The binder covers a surface of the ribonuclease P/MRP subunit POP5 from Mucoromycota where a strand, several helices and nearby loops present aromatic side chains among polar and charged ones.

Target sequence: MVRLKNRWLLFEFIFDDTPDKFHLSTSSSYSSLSQKFEALSTRDVYSVIKDSIQLNFGDYGVGCIAASISVKYFSPFTNIGVLRVSRDHYHIVWGAMTFISQIKTRSCLIRVLHLGGTIKQCQLSAINYDRDQILLLRRQAELRGDTKSVNVDELFEQSKNQIMAMEQ

Starting nanobody: QVKLEESGGGLVQAGRSLRLSCAASEHTLVIFLMGWFRQAPGKERESVAVINLITGSTSYADSVKGRFTISRDNAKKTLYLQMNSLKPEDTAVYYCAAIEYSPDGKPSWGQGTQVTVSS

Co-folded model of the target and the binder:
């Protein structure tokens, strides 16, 4: 029996327009608030990664990862995501992520935060990074004098529950 | 799923003000984005104003900047749109929308409230 060996990538989308700067512009292709009023999903993340693999590594690259890649988590609040891919081909996915500069008309880049062999290590890392991002937002709100903007505990519990619900 | 109920619409003279309200209820997940949208007869629905409930950031359509203000009740998930210096062009059905924190990320919509601005 052959064991499937996987790698778990924890990653972050970083946007040019920070999470607290939702600009409207006069251009219909850039400025539709309706387009910005859409939360990114795991399907959106998978799609942009697959398209980048196709563009940069061709049908061969897509063939290498098609059976093993799965985007398991994405937070539209913290922009942190988790994906699983085969040990033998994870560098195709990481490489393709480096070339991504846009998702759903928003300029971005992707930073890989953790690479590991087990879902448990990745879940613990994801919880810690999500917690850190949520606490940073609270601290920034406190510095602005905006102490009532967010229930941090509720948001953290929701994040933790979604991360722990991941399945291999 | 969140339920959204708009109120405060009506008939108003140009140059006057109106405040819309949107009450959110029955949600089991954190709401992280809310917004106001409008649709005039024969036109596509357009965004008017959006607020990020986590960061407090607001964004406005160019056509309403300086005249409209989006805000929320600090204690409740009630969203407001203060509409000042109303113009006949602001006549539309106004919709409240919300996005709960979930993997699917789809907005929930209210039923809409009519705003009519007369000359």
């Amino acid at each position: 029996m052959v064991r499937l060996k996987n790698r778990w990538l924890l990653f972050e989308f970083i946007f040019d327009d920070t999470p607290d700067k939702f600009h409207l512009s006069t251009s219909s292709s850039y400025s539709s608030l309706s387009q910005k009023f859409e939360a990114l999903s795991t399907r959106d993340v998978y799609s942009v990664i697959k398209d980048s693999i196709q563009l940069n590594f061709g049908d061969y690259g897509v063939g290498c990862i098609a059976a093993s890649i799965s985007v398991k988590y994405f937070s539209p609040f913290t922009n942190i995501g988790v994906l699983r891919v085969s040990r033998d081909h994870y560098h195709i996915v990481w490489g393709a992520m480096t070339f991504i500069s846009q998702i759903k008309t928003r300029s971005c880049l992707i930073r890989v935060l953790h690479l590991g062999g087990t879902i448990k290590q990745c879940q613990l890392s994801a919880i810690n990074y999500d917690r850190d991002q949520i606490l940073l937002l609270r601290r920034q709100a406190e510095l602005r004098g905006d102490t009532k903007s967010v229930n941090v505990d509720e948001l953290f519990e929701q994040s933790k529950n979604q991360i722990m619900a991941m399945e291999q | 799923q969140v339920k959204l109920e708009e109120s405060g619409g009506g008939l108003v003279q140009a140059g006057r003000s109106l405040r819309l309200s949107c009450a959110a209820s029955e949600h089991t997940l954190v709401i992280f984005l809310m917004g106001w949208f409008r649709q005039a007869p024969g036109k596509e629905r357009e965004s008017v104003a959006v607020i990020n409930l986590i960061t407090g950031s607001t964004s406005y359509a160019d056509s309403v900047k300086g005249r409209f203000t989006i805000s929320r009740d600090n204690a409740k998930k009630t969203l407001y749109l203060q509409m000042n210096s109303l113009k006949p062009e602001d006549t539309a059905v106004y919709y409240c929308a919300a996005i709960e924190y979930s993997p699917d990320g789809k907005p929930s919509w209210g039923q809409g409230t009519q705003v009519t601005v007369s000359s």

All structures and binding effects described here were computed, not measured. Numbering runs sequentially along each chain and follows no antibody scheme. Each mutant carried replacements in the template, meaning the best nanobody up to that point.

## Ile54 and Pro103

Ile54 to Val shortened a CDR2 residue lying against target Phe77 and Leu155, while Pro103 to Tyr changed a CDR3 residue that grazed target Leu40, Ser41, Thr42 and Gln162. Predicted affinity held about level, and the template was kept. Val54 met target Leu137 instead, perhaps an even hydrophobic trade, and Tyr103 found no lasting partner.

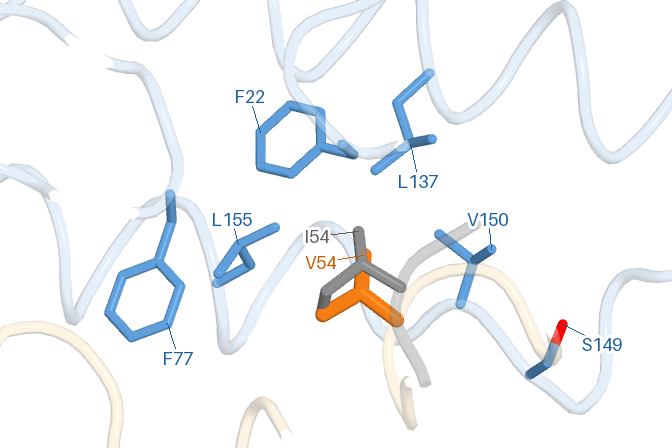
Ile54 to Val near target Phe77, Leu137 and Leu155, with the old side chain gray, the new orange and target residues blue. Each close-up shows one of several predicted models, with close polar atoms joined by dashes; a bond that most other predictions lack is treated as absent in the text.

## Ser59 and Pro103

Ser59 to Gly, at a CDR2 position brushing target Leu24 and Leu33, accompanied Pro103 to Val. The pair was predicted to be harmless but was not adopted. Gly59 still skimmed target Leu33, and Val103 rested on target Gln162, a contact that apparently added little.

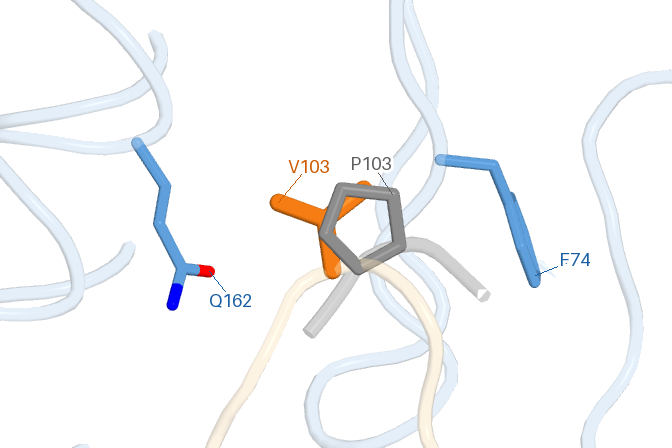
Pro103 to Val beside target Phe74 and Gln162.

## Tyr101 and Pro103

This CDR3 mutant combined Tyr101 to Glu with Pro103 to Asn. The tyrosine had hydrogen-bonded to target Tyr73 and Ser75 and lain against Phe77, Gln158, Ser159 and Gln162. Predicted affinity fell sharply, and both were dropped. No reliable pose emerged, but putting a charge beside target Phe77 was plausibly costly.

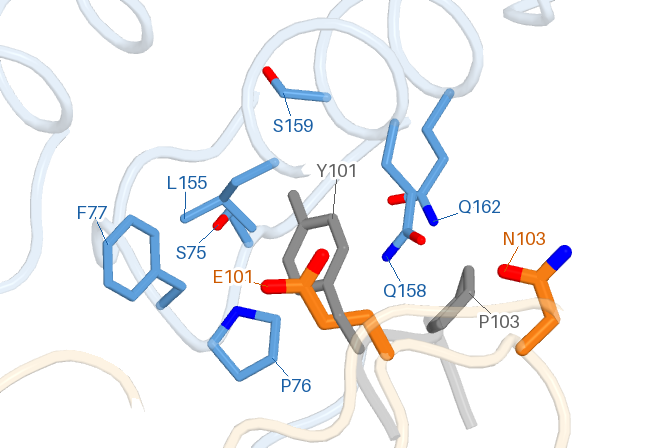
Tyr101 to Glu and Pro103 to Asn, overlaid on the template's pose near target Ser75, Phe77 and Gln158.

## Leu29 and Gly105

Leu29 to Val trimmed a CDR1 side chain touching target Gln158, and Gly105 to Phe added bulk where CDR3 grazed target Ala39. The mutant came out behind in the prediction and was set aside. It could not be placed with confidence, so contacts offered no explanation.

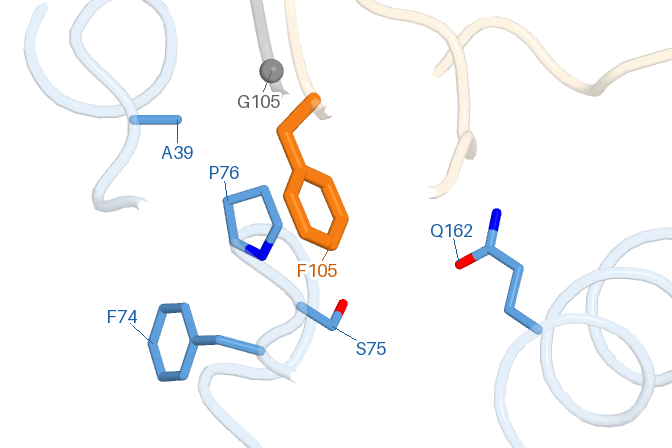
Gly105 to Phe near target Ala39, Phe74 and Pro76.

## Tyr101 and Pro107

Tyr101 to Phe removed the hydroxyl from a ring bonded to target Tyr73 and Ser75, and Pro107 to Lys altered a CDR3 contact with target Phe37. Predicted affinity rose, and both entered the template. Phe101 lost those bonds but stayed on target Phe77 and reached Leu155. Lys107 kept target Phe37 and formed a salt bridge with Glu38. Lysine's greasy stem and charged tip seem suited to that pair, although either replacement could have supplied the gain.

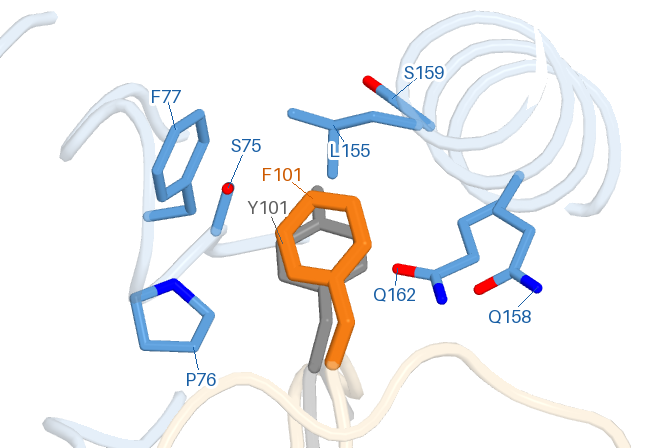
Tyr101 to Phe among target Ser75, Phe77, Leu155 and Gln158.

## Asn52 and Ser57

Asn52 to Tyr and Ser57 to Arg enlarged two CDR2 residues touching target Leu24; the asparagine also hydrogen-bonded to the backbone of target Phe22. The result was inferior by the score and was discarded. Tyr52 had no stable contact, and Arg57 only skimmed target Pro19. The nanobody shifted, possibly to accommodate the bulk, and its Phe32 and Ile54 left target Pro76 and Phe77, respectively.

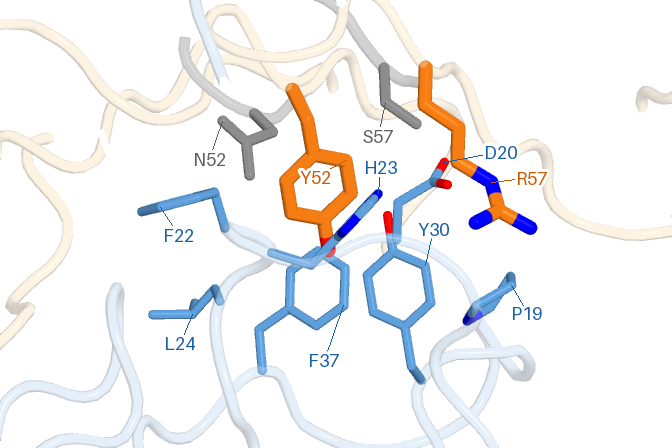
Asn52 to Tyr and Ser57 to Arg near target Pro19, Phe22 and Leu24.

## Leu33 and Ile54

Leu33 to Lys changed a CDR1 contact with target Phe37, while Ile54 to Leu reshaped a side chain among target Phe77, Leu137, Val150 and Leu155. Predicted affinity increased, and both were carried forward. Lys33 stayed on target Phe37 and hydrogen-bonded to the backbone of target Lys36 and Glu38. Leu54 retained Phe77 and Leu137, and its backbone bonded to target Arg144. The added hydrogen bonds may explain the pair's advantage.

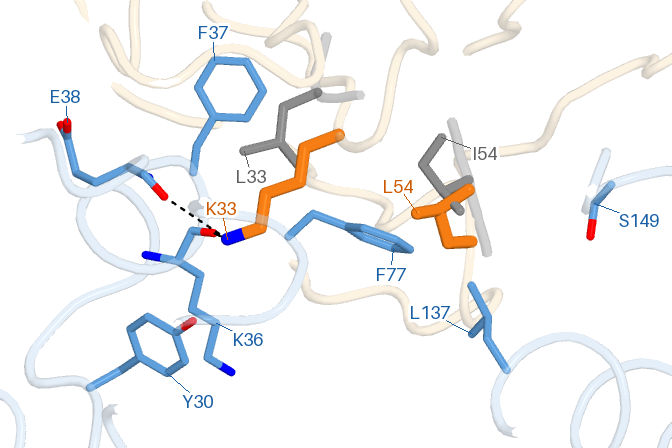
Leu33 to Lys and Ile54 to Leu with target Lys36, Phe37, Glu38 and Phe77.

## Leu53 and Leu54

In CDR2, Leu53 to Asp put a charge where leucine had brushed target Ser149, and Leu54 to Tyr enlarged the residue against target Phe77 and Leu137. Predicted affinity decreased steeply, so the template stood. Asp53 had no steady partner. Tyr54 touched only target Val150 and lost the bond to Arg144, suggesting that its ring was too large for this hydrophobic patch.

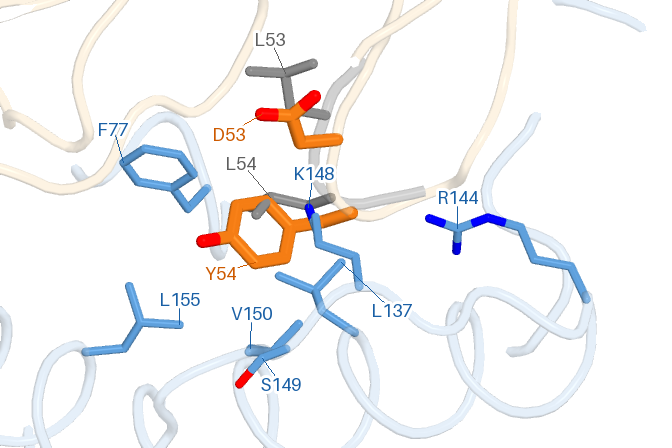
Leu53 to Asp and Leu54 to Tyr near target Phe77, Leu137, Arg144 and Val150.

## Leu53

Leu53 to Glu changed only that glancing contact with target Ser149. Predicted affinity scarcely moved, and leucine stayed. Glu53 made a backbone hydrogen bond to Ser149, while binder Thr28 lost one to target Gln158. Tolerance of an acid here points to Tyr54 as the likelier problem in the previous mutant.

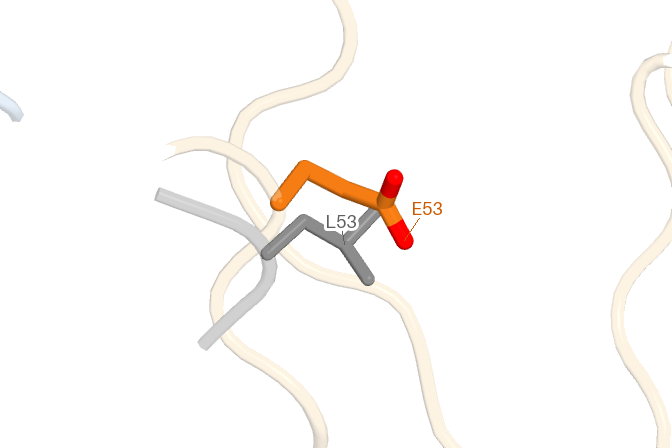
Leu53 to Glu, with no target residue near enough to draw.

## Leu29 and Leu54

Leu29 to Tyr changed the side chain against target Gln158, and Leu54 to Ile restored the original residue beside target Phe77 and Leu137. Together they were predicted to be harmful, and neither was kept. Tyr29 still met Gln158. Ile54 contacted target Phe77, Val150 and Leu155 but gave up Leu137 and the Arg144 bond. That loss may have mattered, though the tyrosine could equally be responsible.

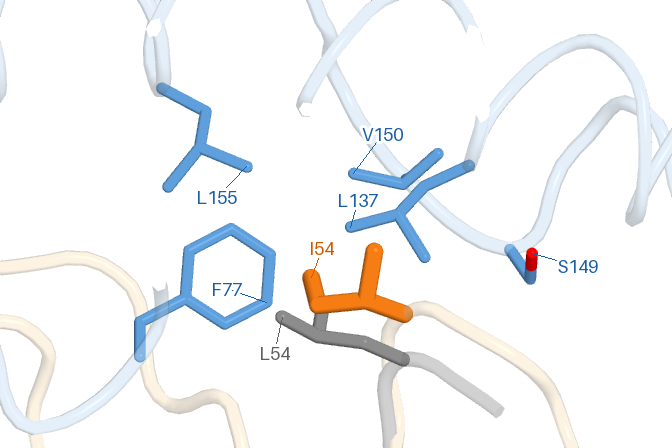
Leu54 to Ile among target Phe77, Leu137, Val150 and Leu155.

## Thr55 and Pro103

Thr55 to Arg lengthened a CDR2 residue whose backbone bonded to target Arg144. Pro103 to Asn replaced a proline that now rested on target Tyr73 and Gln162. This mutant came out ahead in the prediction and became the template. Arg55 kept its bond and added another to the backbone of target Phe77. Asn103 retained Tyr73 and paired backbone to backbone with target Thr42. Removing proline frees an amide for such bonding, but either replacement may have helped.

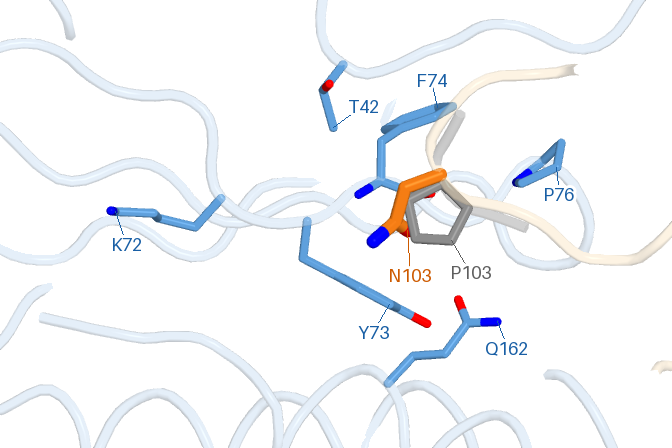
Pro103 to Asn near target Thr42, Tyr73 and Phe74.

## Leu29 and Val30

Leu29 to Ser and Val30 to Thr made CDR1 more polar. The leucine had touched target Gln158, and the valine had lain on Glu154 and Leu155 with its backbone bonded to Gln158. Predicted affinity fell, leaving the template unchanged. Ser29 hydrogen-bonded to target Glu154, while Thr30 merely touched Gln158. The new bond probably failed to repay the lost packing and backbone bond.

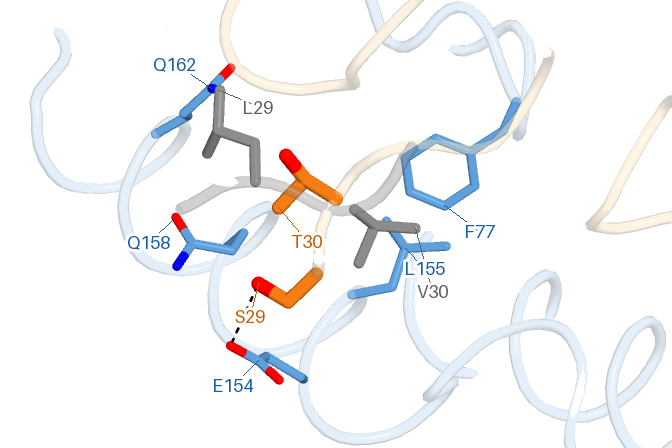
Leu29 to Ser and Val30 to Thr beside target Glu154, Leu155 and Gln158.

## Leu29 and Val50

Leu29 to Asp charged the residue against target Gln158, and Val50 to Ala shrank a CDR2 contact with target Leu33 and Phe37. The mutant was far inferior by the score and was abandoned. With no trustworthy pose, repulsion from target Glu154 and a gap beside Phe37 remain only possible causes.

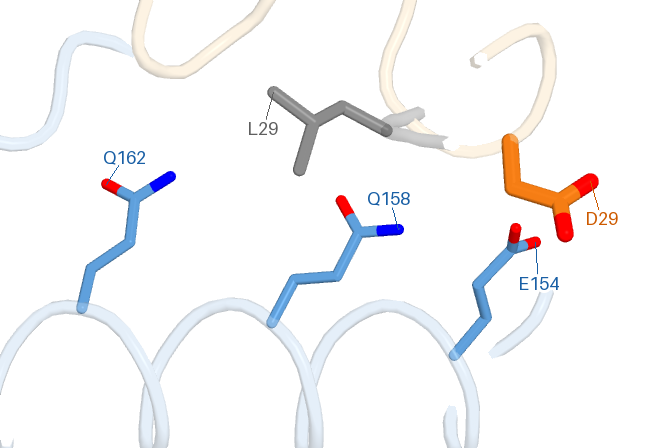
Leu29 to Asp, overlaid on the template's pose near target Glu154 and Gln158.

## Leu29 and Gly105 again

Leu29 to Phe set a ring where leucine met target Gln158, and Gly105 to Pro stiffened CDR3 where it skimmed target Ala39 and Ser41. The pair was predicted to be helpful and joined the template. Phe29 kept Gln158, Pro105 settled on target Ala39, Leu40 and Ser41, and binder Asp104 gained a salt bridge to target Arg43. A better-seated loop is a plausible reason, though the proline was never tested alone.

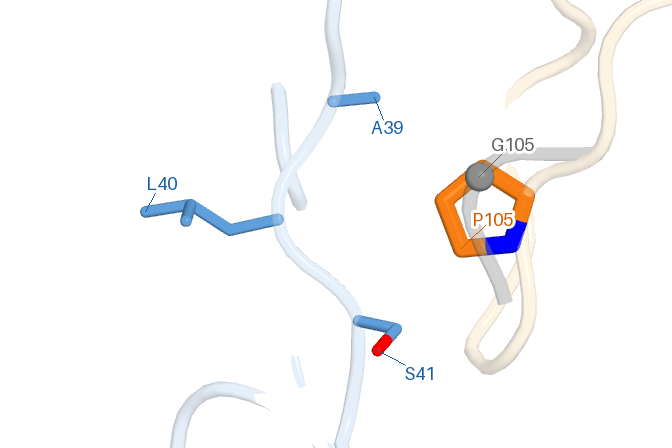
Gly105 to Pro beside target Ala39, Leu40 and Ser41.

## Phe29 and Val30

Phe29 to Leu reverted the contact with target Gln158, while Val30 to Tyr enlarged a residue on target Glu154, Leu155 and Gln158. Predicted affinity decreased, and the template was retained. Leu29 still touched Gln158, and Tyr30 added a hydrogen bond to the backbone of target Ser149. However, binder Phe101 left target Ser75 and Pro76, so extra bulk may have disturbed neighbouring contacts.

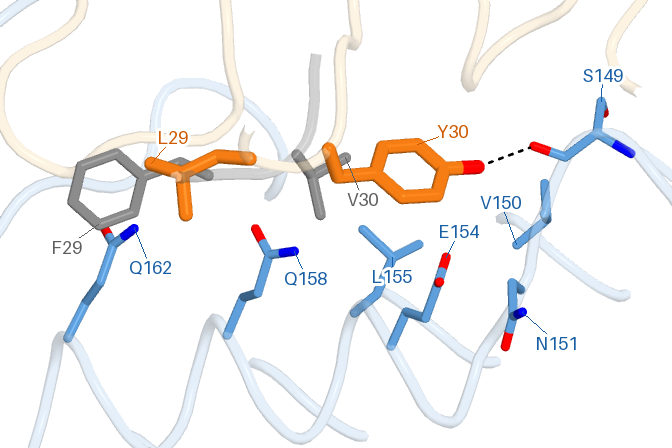
Phe29 to Leu and Val30 to Tyr near target Ser149, Glu154 and Gln158.

## Phe101

Phe101 to Leu shrank a CDR3 side chain touching target Ser75, Pro76, Phe77, Gln158 and Ser159. Predicted affinity rose, and the replacement was adopted. Leu101 kept Pro76, Phe77 and its backbone bond to Gln158, and binder Arg55 now leaned on target Phe77. The contacts do not clearly explain the gain; leucine may simply fit more comfortably.

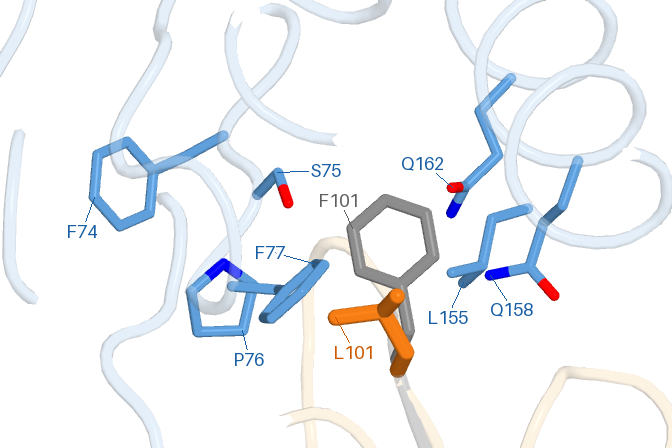
Phe101 to Leu among target Pro76, Phe77 and Gln158.

## The design and its target

That last mutant was the best overall, far ahead of the start in predicted affinity and with a confidently modelled interface. It carried Phe29, Lys33, Leu54, Arg55, Leu101, Asn103, Pro105 and Lys107.

Final sequence: QVKLEESGGGLVQAGRSLRLSCAASEHTFVIFKMGWFRQAPGKERESVAVINLLRGSTSYADSVKGRFTISRDNAKKTLYLQMNSLKPEDTAVYYCAAIELSNDPKKSWGQGTQVTVSS

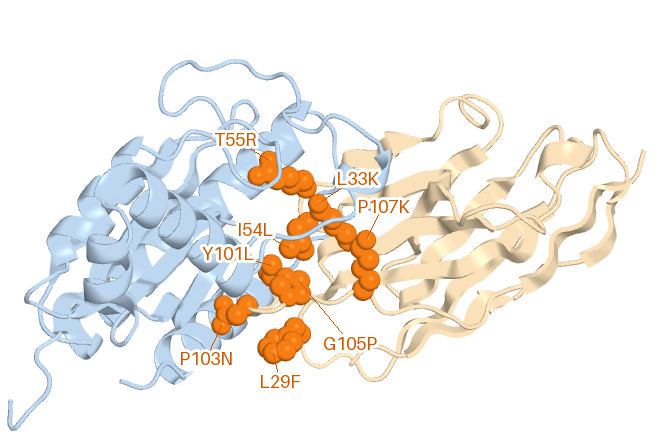
The final complex, with the target pale blue, the binder pale orange and side chains that differ from the start as orange spheres.

The predictions favor hydrophobic cover for two target phenylalanines. Target Phe37 is surrounded by binder Phe37, Val50, Ala97 and Ile99, along with Lys33 and Lys107, whose tips reach the target's backbone and Glu38. Around target Phe77, medium aliphatic side chains are favored at binder positions 54 and 101, supported by Phe32 and Arg55.

On the target helix bearing Gln158, the models prefer nonpolar binder residues such as Phe29 and a compact Val30. In CDR3 they favor Asn103 for bonds to the target's backbone, Asp104 opposite target Arg43, and Pro105 against the loop from Ala39 to Ser41.

The predictions argue against Glu at binder position 101, Tyr at 30 or 54, small polar residues at 29 and 30, Ala at 50, and added bulk at 52 and 57. Those warnings all come from paired replacements, and among the predicted gains only Leu101 was isolated.